The target is a bacterial NIL domain-containing protein.

Target sequence: MKSPKEKVCERVYLTFPKDLVKEPIVCWLAKKFDIIFNIRGSTVTSEMGLVAIEIEGERGEVEKALQWLRDKGVLVEPIEKNVIE

Starting nanobody (VHH), numbered sequentially along the chain: EVQLVESGGGLVQPGGSLTLSCAASGFTFSRYPMAWYRQAPGKKRELVAYINTSGGALYMDSVKGRFTISRDNAKNSVYLQMNSLRAEDTAVYYCAKVYRPIPDGHVELDYYWGQGTLVTVSS

Co-folded model of the target and the binder:
């Protein structure tokens, strides 16, 4: 059983629908949750954004942040270890 | 080599339906997002629908509720179900392997497009 206070690093792809591409989602993410994140790559067009991101923090806080993104309509998909090959 | 082959286009009356199919080969299909784009004469190619590797989907506003993208990883295929078709949906539809930023510095810059399948919606 993993503790909500355990420090974790989650790697995910975020896909932003068109109506969210212009919204300051990343800014709100940084302000709302006690996390640190690092954008590892992105492709943004007028129609969507695809972002590879690493999110670090306490497990409970990271899980809240990821769920908040889903609630906003952001697609969240884990980056599997074999994708980098 | 990457190959994407679209099929299922044709002439259909307004309000009708079509199912587009795209058969993919030459890459590990299940590892990549896929998309449908369309291009009408004299217009820019535009994203119609996107599907990630887990089946999550996004749509352009004008097709939401009418079009459904799906994928079958066992058949290396992606589909676009188009319902309630309108004249403005007339275009060549292209299947695409979507570029995907890779965290470890390897960047896949290759956008691969099929040859397209024509959809004409007219009386």
């Amino acid at each position: 059983m993993k503790s909500p206070k355990e420090k974790v690093c989650e790697r995910v792809y975020l896909t932003f629908p068109k109506d969210l591409v212009k919204e300051p989602i990343v800014c709100w993410l940084a302000k709302k949750f006690d996390i640190i994140f690092n954008i590892r790559g992105s492709t943004v067009t007028s129609e969507m954004g695809l972002v590879a991101i690493e999110i670090e923090g306490e497990r409970g806080e990271v899980e809240k942040a990821l769920q908040w993104l889903r609630d906003k309509g952001v697609l969240v998909e884990p980056i599997e270890k074999n994708v980098i090959e | 080599e990457v190959q994407l082959v679209e099929s299922g286009g044709g002439l259909v009356q307004p309000g009708g339906s079509l199912t587009l199919s795209c058969a993919a080969s030459g890459f590990t299909f299940s590892r990549y997002p896929m998309a449908w784009y369309r291009q009408a004469p004299g217009k820019k190619r535009e994203l119609v629908a996107y599907i990630n590797t887990s089946g999550g989907a996004l749509y352009m506003d004008s097709v939401k509720g009418r079009f459904t993208i799906s994928r079958d990883n066992a058949k290396n295929s992606v589909y676009l179900q188009m319902n309630s078709l309108r004249a403005e949906d007339t275009a060549v539809y292209y299947c695409a392997k979507v570029y995907r930023p890779i965290p470890d510095g390897h960047v896949e810059l290759d956008y691969y497009w099929g040859q397209g399948t024509l959809v004409t919606v007219s009386s």

All structures here are computed models, and the outcomes are predictions drawn from them, not measurements.

The first variant puts Leu58→Asp in the binder's CDR2 and Tyr99→Glu in its CDR3, and ranks lower than the starting design, which serves as the template. Leu58 rests against target Thr15, Pro17 and Leu75, while Tyr99 only grazes target Thr43 and Leu50. The variant has no reliable pose, but a carboxylate is plausibly a poor match for the largely nonpolar patch under position 58.

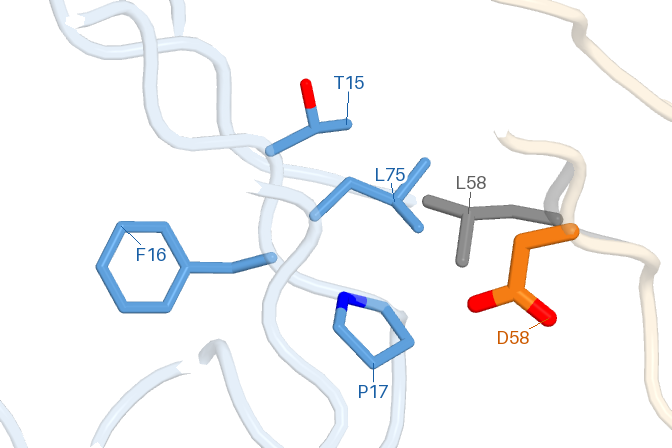
Binder Leu58→Asp beside target Thr15, Pro17 and Leu75, with the old side chain gray, the new one orange and target residues blue. Here and below, any dashes link polar atoms that lie close in one sampled model; the discussion ignores those that don't recur across predictions.

Pairing Tyr99→Glu with Pro103→Gly, both in CDR3, is predicted to weaken binding. Pro103 lies against target Arg11, Arg40 and Ile79, and its backbone hydrogen-bonds to Arg40. The new contacts are uncertain. Glycine may loosen the loop, or the glutamate shared with the previous variant may be responsible.

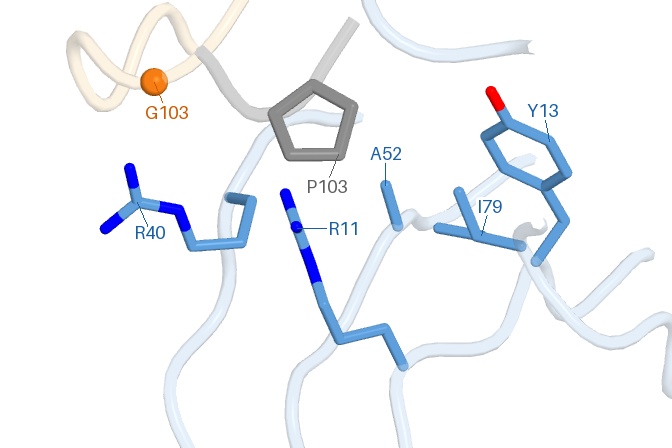
Binder Pro103→Gly with target Arg11, Arg40 and Ile79.

With Leu58→Ile and Pro103→Trp, the ranking is about the same and the template stays. Ile58 keeps leucine's partners, as suits a similar hydrophobic side chain. Trp103 loses the backbone hydrogen bond to target Arg40 but extends its packing to Ala52, Glu54 and Ile84, changes that may offset each other.

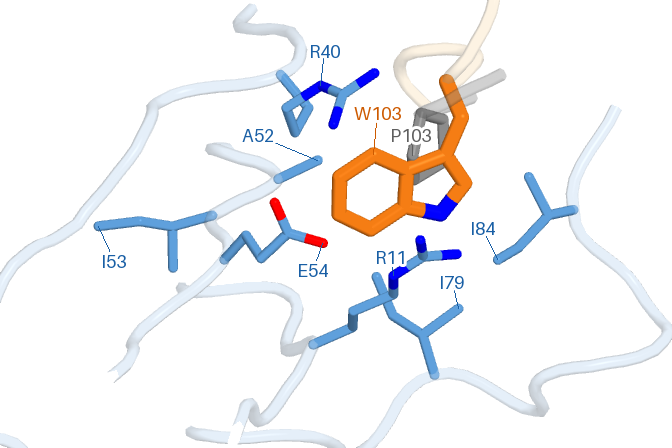
Binder Pro103→Trp among target Arg11, Arg40, Ala52, Glu54, Ile79 and Ile84.

A variant carrying Leu58→Ser and Asp104→Phe ranks lower. Serine is small and polar for the patch that leucine covers, and phenylalanine cannot form the salt bridge from CDR3 Asp104 to target Arg11. Either loss could matter, and the binder cannot be placed with confidence.

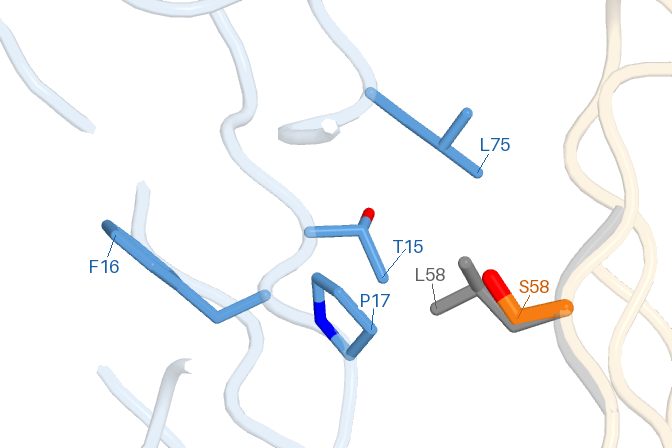
Binder Leu58→Ser near target Thr15, Pro17 and Leu75.

Tyr99→Val and Arg100→Pro leave predicted binding essentially unchanged, and the pair is not kept. In CDR3, Val99 gives up tyrosine's faint contacts, while Pro100 still meets target Tyr13 and adds Leu50. Neither long side chain appears essential in this pose.

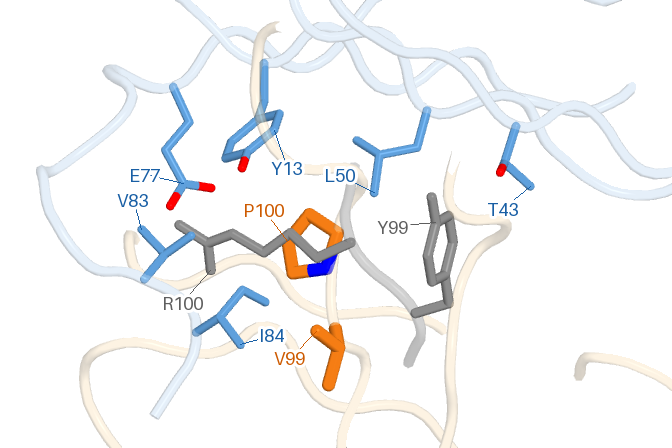
Binder Tyr99→Val and Arg100→Pro with target Tyr13, Thr43 and Leu50.

Combining Arg100→Phe with Asp104→Val lowers the ranking. An aromatic ring could in principle replace arginine against target Tyr13, but no dependable pose emerges to show this. Valine removes the charge that pairs with target Arg11, a possible cost shared with the earlier mutation of Asp104.

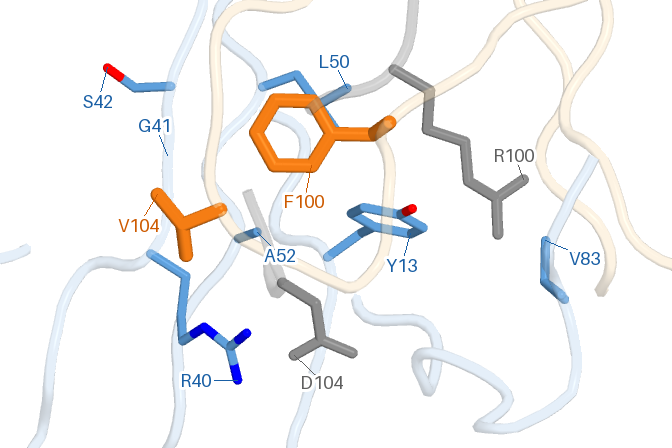
Binder Arg100→Phe and Asp104→Val with target Tyr13, Arg40, Ser42 and Leu50.

The CDR3 mutations Pro101→Arg and Val107→Ile are predicted to strengthen binding greatly, and this variant becomes the template. Beforehand, Pro101 covers target Gly41, Ser42 and Leu50 and hydrogen-bonds through its backbone to Tyr13, while Val107 has no lasting contact. Now the pose shifts and the roles reverse. Arg101 has no steady partner, whereas Ile107 nestles among target Tyr13, Gly41, Ser42, Thr43, Leu50, Val51 and Ala52, with a backbone-to-backbone hydrogen bond to Ser42.

Elsewhere, binder Arg31, Leu58 and Ile102 gain contact with target Glu80, Met48 and Tyr13, respectively. Binder Tyr50 and Leu58 leave target Thr15, and Pro103 leaves target Arg11. Removing proline may let the loop rearrange so that isoleucine can bury itself against the target's strands, though neither mutation is tested alone.

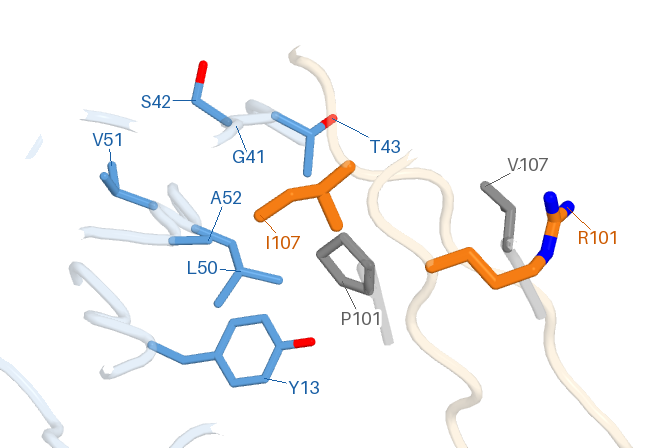
Binder Pro101→Arg and Val107→Ile with target Tyr13, Gly41 to Thr43 and Leu50 to Ala52.

Against this template, Leu58→Asn with Ile107→Leu ranks far lower. Asparagine puts a polar amide where Leu58 meets target Met48 and Leu75. Leu107 remains hydrophobic but branches farther from the backbone, which may fit less well around target Tyr13 and Leu50. Without a trustworthy pose, both explanations are tentative.

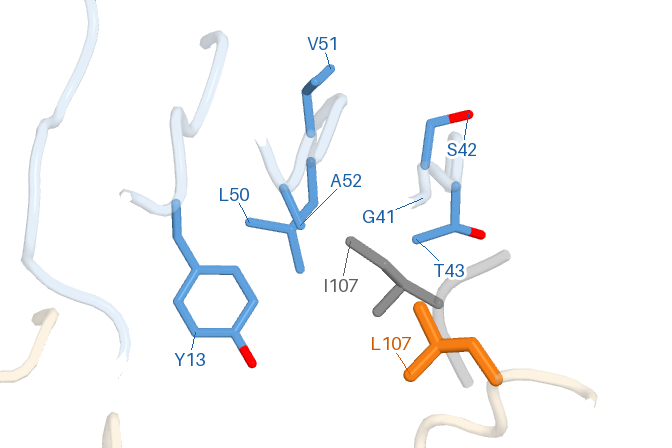
Binder Ile107→Leu beside target Tyr13, Ser42 and Leu50.

Predicted binding weakens with Thr53→Asn in CDR2 and Gly105→Tyr in CDR3. Thr53 hydrogen-bonds to target Glu77 through both backbone and side chain; Asn53 lies against it but keeps only the backbone bond. Tyr105 leans on target Arg40, which glycine merely brushes. Binder His106 gains a hydrogen bond to the target's Ser42 backbone, while Arg31 loses its packing and salt bridge with target Glu80. The gains apparently fall short of the losses.

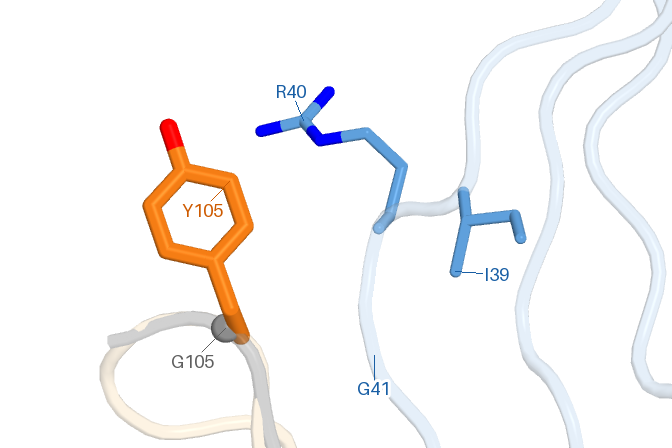
Binder Gly105→Tyr next to target Ile39, Arg40 and Gly41.

Leu58→Ala together with Ile107→Pro ranks far below the template. Alanine has little reach toward target Met48 and Leu75. Proline lacks both isoleucine's shape and a backbone NH, so it could disturb the packing and the pairing with target Ser42. The modelled pose is too uncertain to confirm this.

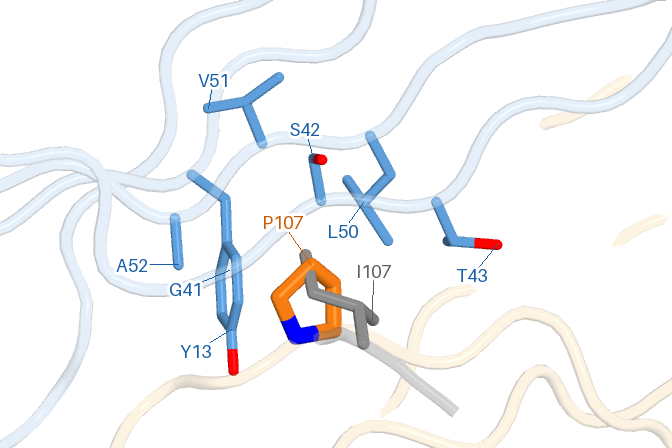
Binder Ile107→Pro with target Tyr13, Ser42 and Leu50.

The variant with Ser54→Val and Tyr99→Val ranks higher, and both mutations enter the template. In CDR2, Ser54 only skims target Val76, Glu77 and Pro78, whereas Val54 settles against Glu77, perhaps using the nonpolar stem of that side chain. Position 99 has no stable contact before or after, and binder Arg31 loses its hold on target Glu80. The added packing is a plausible cause, but an indirect effect of Val99 cannot be excluded.

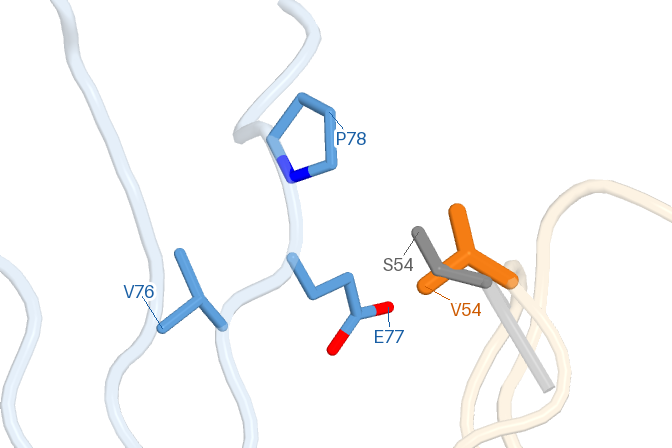
Binder Ser54→Val beside target Val76, Glu77 and Pro78.

Introducing Gly56→Leu and Leu58→Lys into CDR2 is predicted to weaken binding sharply. Gly56 sits at the edge of target Leu75, where a bulky replacement may not fit, and lysine brings a charge to Leu58's contact with target Met48. No convincing pose is available to separate these possibilities.

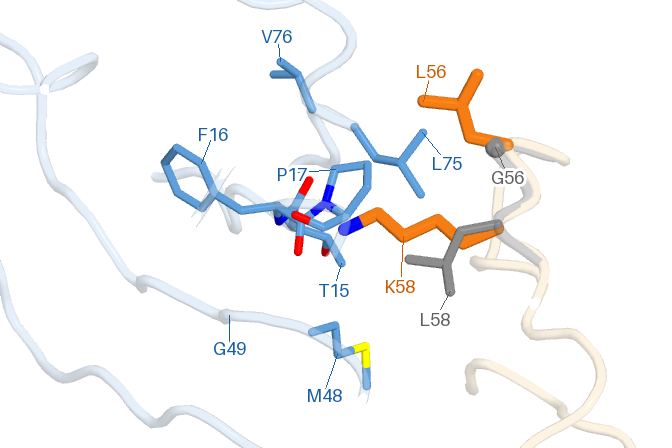
Binder Gly56→Leu and Leu58→Lys with target Pro17, Met48 and Leu75.

Arg101→Glu plus Pro103→Tyr ranks higher and becomes the template. Arg101 has only a glancing contact with target Ile84, and Pro103, Glu101 and Tyr103 have no persistent ones. The contacts do not explain the gain, which might reflect the charge or shape of CDR3.

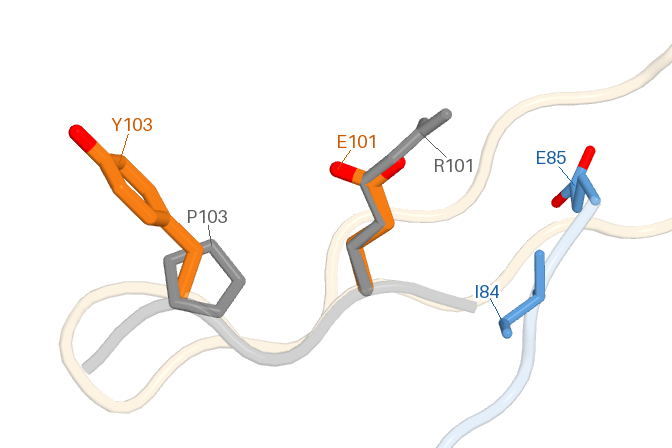
Binder Arg101→Glu and Pro103→Tyr with target Ile84 and Glu85.

With Thr53→His and Ile107→Asn, the ranking falls steeply. The pose shifts, and His53 touches target Glu77 and Pro78, keeping a side-chain hydrogen bond to Glu77 but not the backbone one. Asn107 hydrogen-bonds to the target's Ser42 backbone yet loses all of isoleucine's packing, suggesting that a polar bond cannot replace hydrophobic burial here.

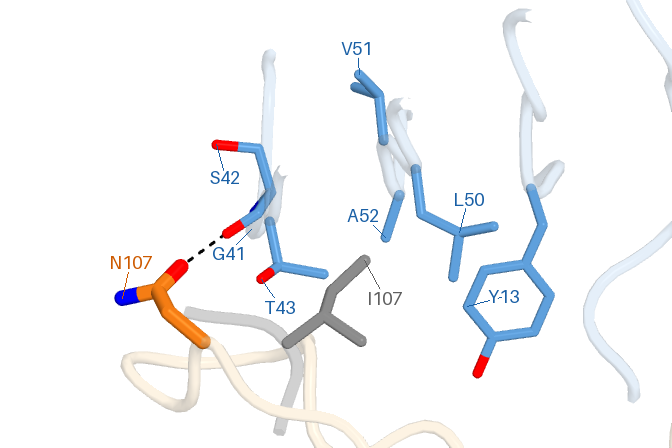
Binder Ile107→Asn among target Tyr13, Ser42, Leu50 and Ala52.

In CDR1, Phe29→Leu and Arg31→Asn make little difference to the ranking, so the template is unchanged. Position 29 has no regular partner with either residue, and position 31 stays in only marginal contact with target Glu80. Binder Thr53 loses its packing against target Glu77 at no evident cost.

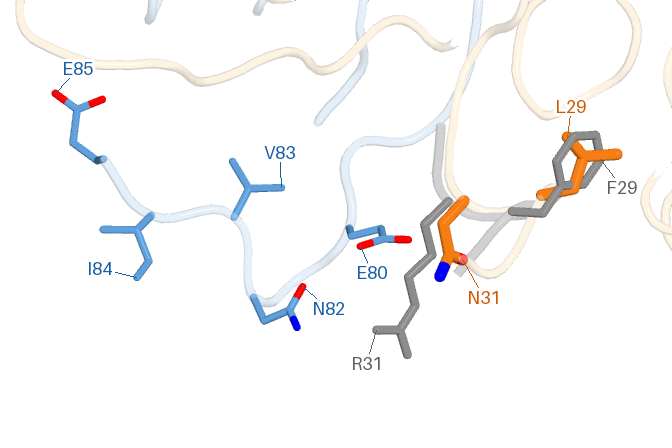
Binder Phe29→Leu and Arg31→Asn with target Glu80 and Asn82 to Glu85.

The CDR3 pair Asp104→Arg and Tyr111→Asp is predicted to weaken binding greatly. Neither original residue holds a steady target contact in this template, and the variant's placement is unreliable, so contacts offer no explanation. One or both may help maintain the loop's conformation.

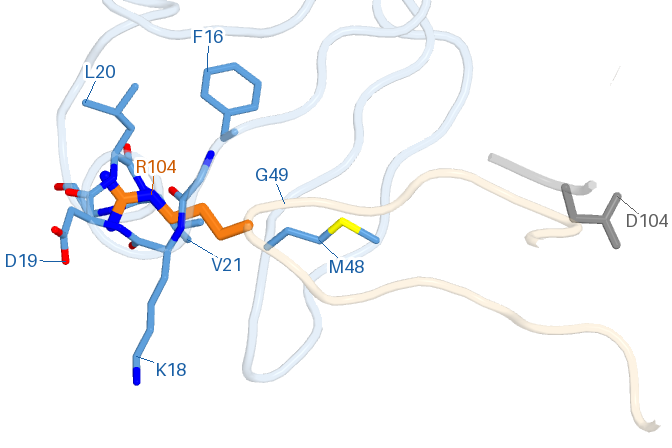
Binder Asp104→Arg with target Phe16 to Lys22, Met48 and Gly49.

Thr53→His combined with Gly105→Tyr ranks lower than the template. His53 retains threonine's hydrogen bonds and packing with target Glu77 and adds Pro78. Tyr105 makes a backbone-to-backbone hydrogen bond with target Ser42, where glycine has only light contact. These contacts do not account for the drop, though tyrosine may restrict a turn that favors glycine.

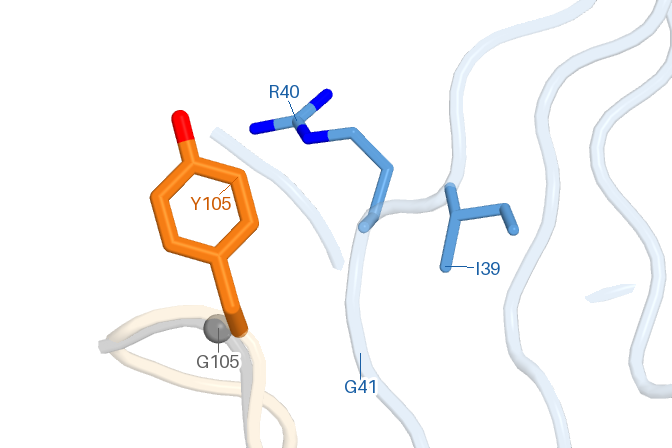
Binder Gly105→Tyr alongside target Ile39, Arg40 and Gly41.

The best design overall carries Ser54→Val, Tyr99→Val, Pro101→Glu, Pro103→Tyr and Val107→Ile. It ranks far higher than the start, and its interface is predicted with confidence.

Final sequence: EVQLVESGGGLVQPGGSLTLSCAASGFTFSRYPMAWYRQAPGKKRELVAYINTVGGALYMDSVKGRFTISRDNAKNSVYLQMNSLRAEDTAVYYCAKVVREIYDGHIELDYYWGQGTLVTVSS

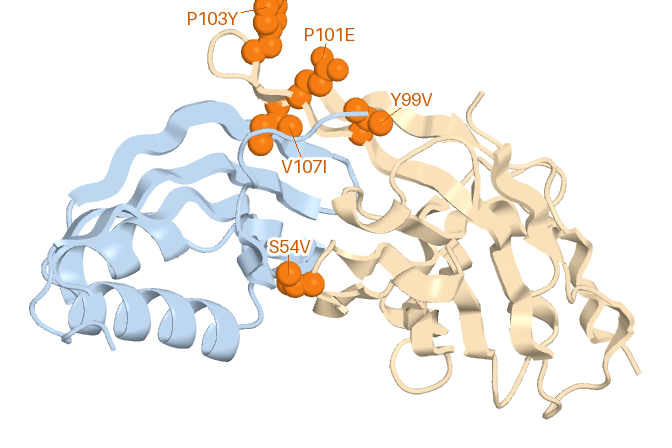
The whole final complex, with the target pale blue, the binder pale orange and side chains that differ from the start as orange spheres.

For this target, the predictions favor a CDR3 that lays hydrophobic side chains across the strands around target Tyr13 and Leu50. Binder Ile107 is central, combining broad packing with backbone pairing to target Ser42. Around it, binder Ile102 covers target Tyr13 and Ala52, and Leu109 meets target Thr43. Binder Arg100 lies on target Tyr13 and Leu50 while forming a salt bridge with Glu77.

In CDR2, the favored arrangement surrounds target Glu77 with Asn52, a hydrogen-bonding Thr53 and a compact nonpolar Val54. Position 58 appears to need a sizeable aliphatic side chain, such as leucine, against target Met48 and Leu75. Binder Tyr50 also rests on Met48, and framework Leu47 on target Glu47.

The predictions disfavor variants with small, polar or charged residues at binder position 58, or with leucine, proline or asparagine at 107. Variants that replace Thr53 or Asp104, enlarge Gly56 or Gly105, or put an acid at 99 or 111 also rank lower, even though some of these positions have little contact with the target. Because every mutation comes paired with another, each of these single-position preferences remains an inference.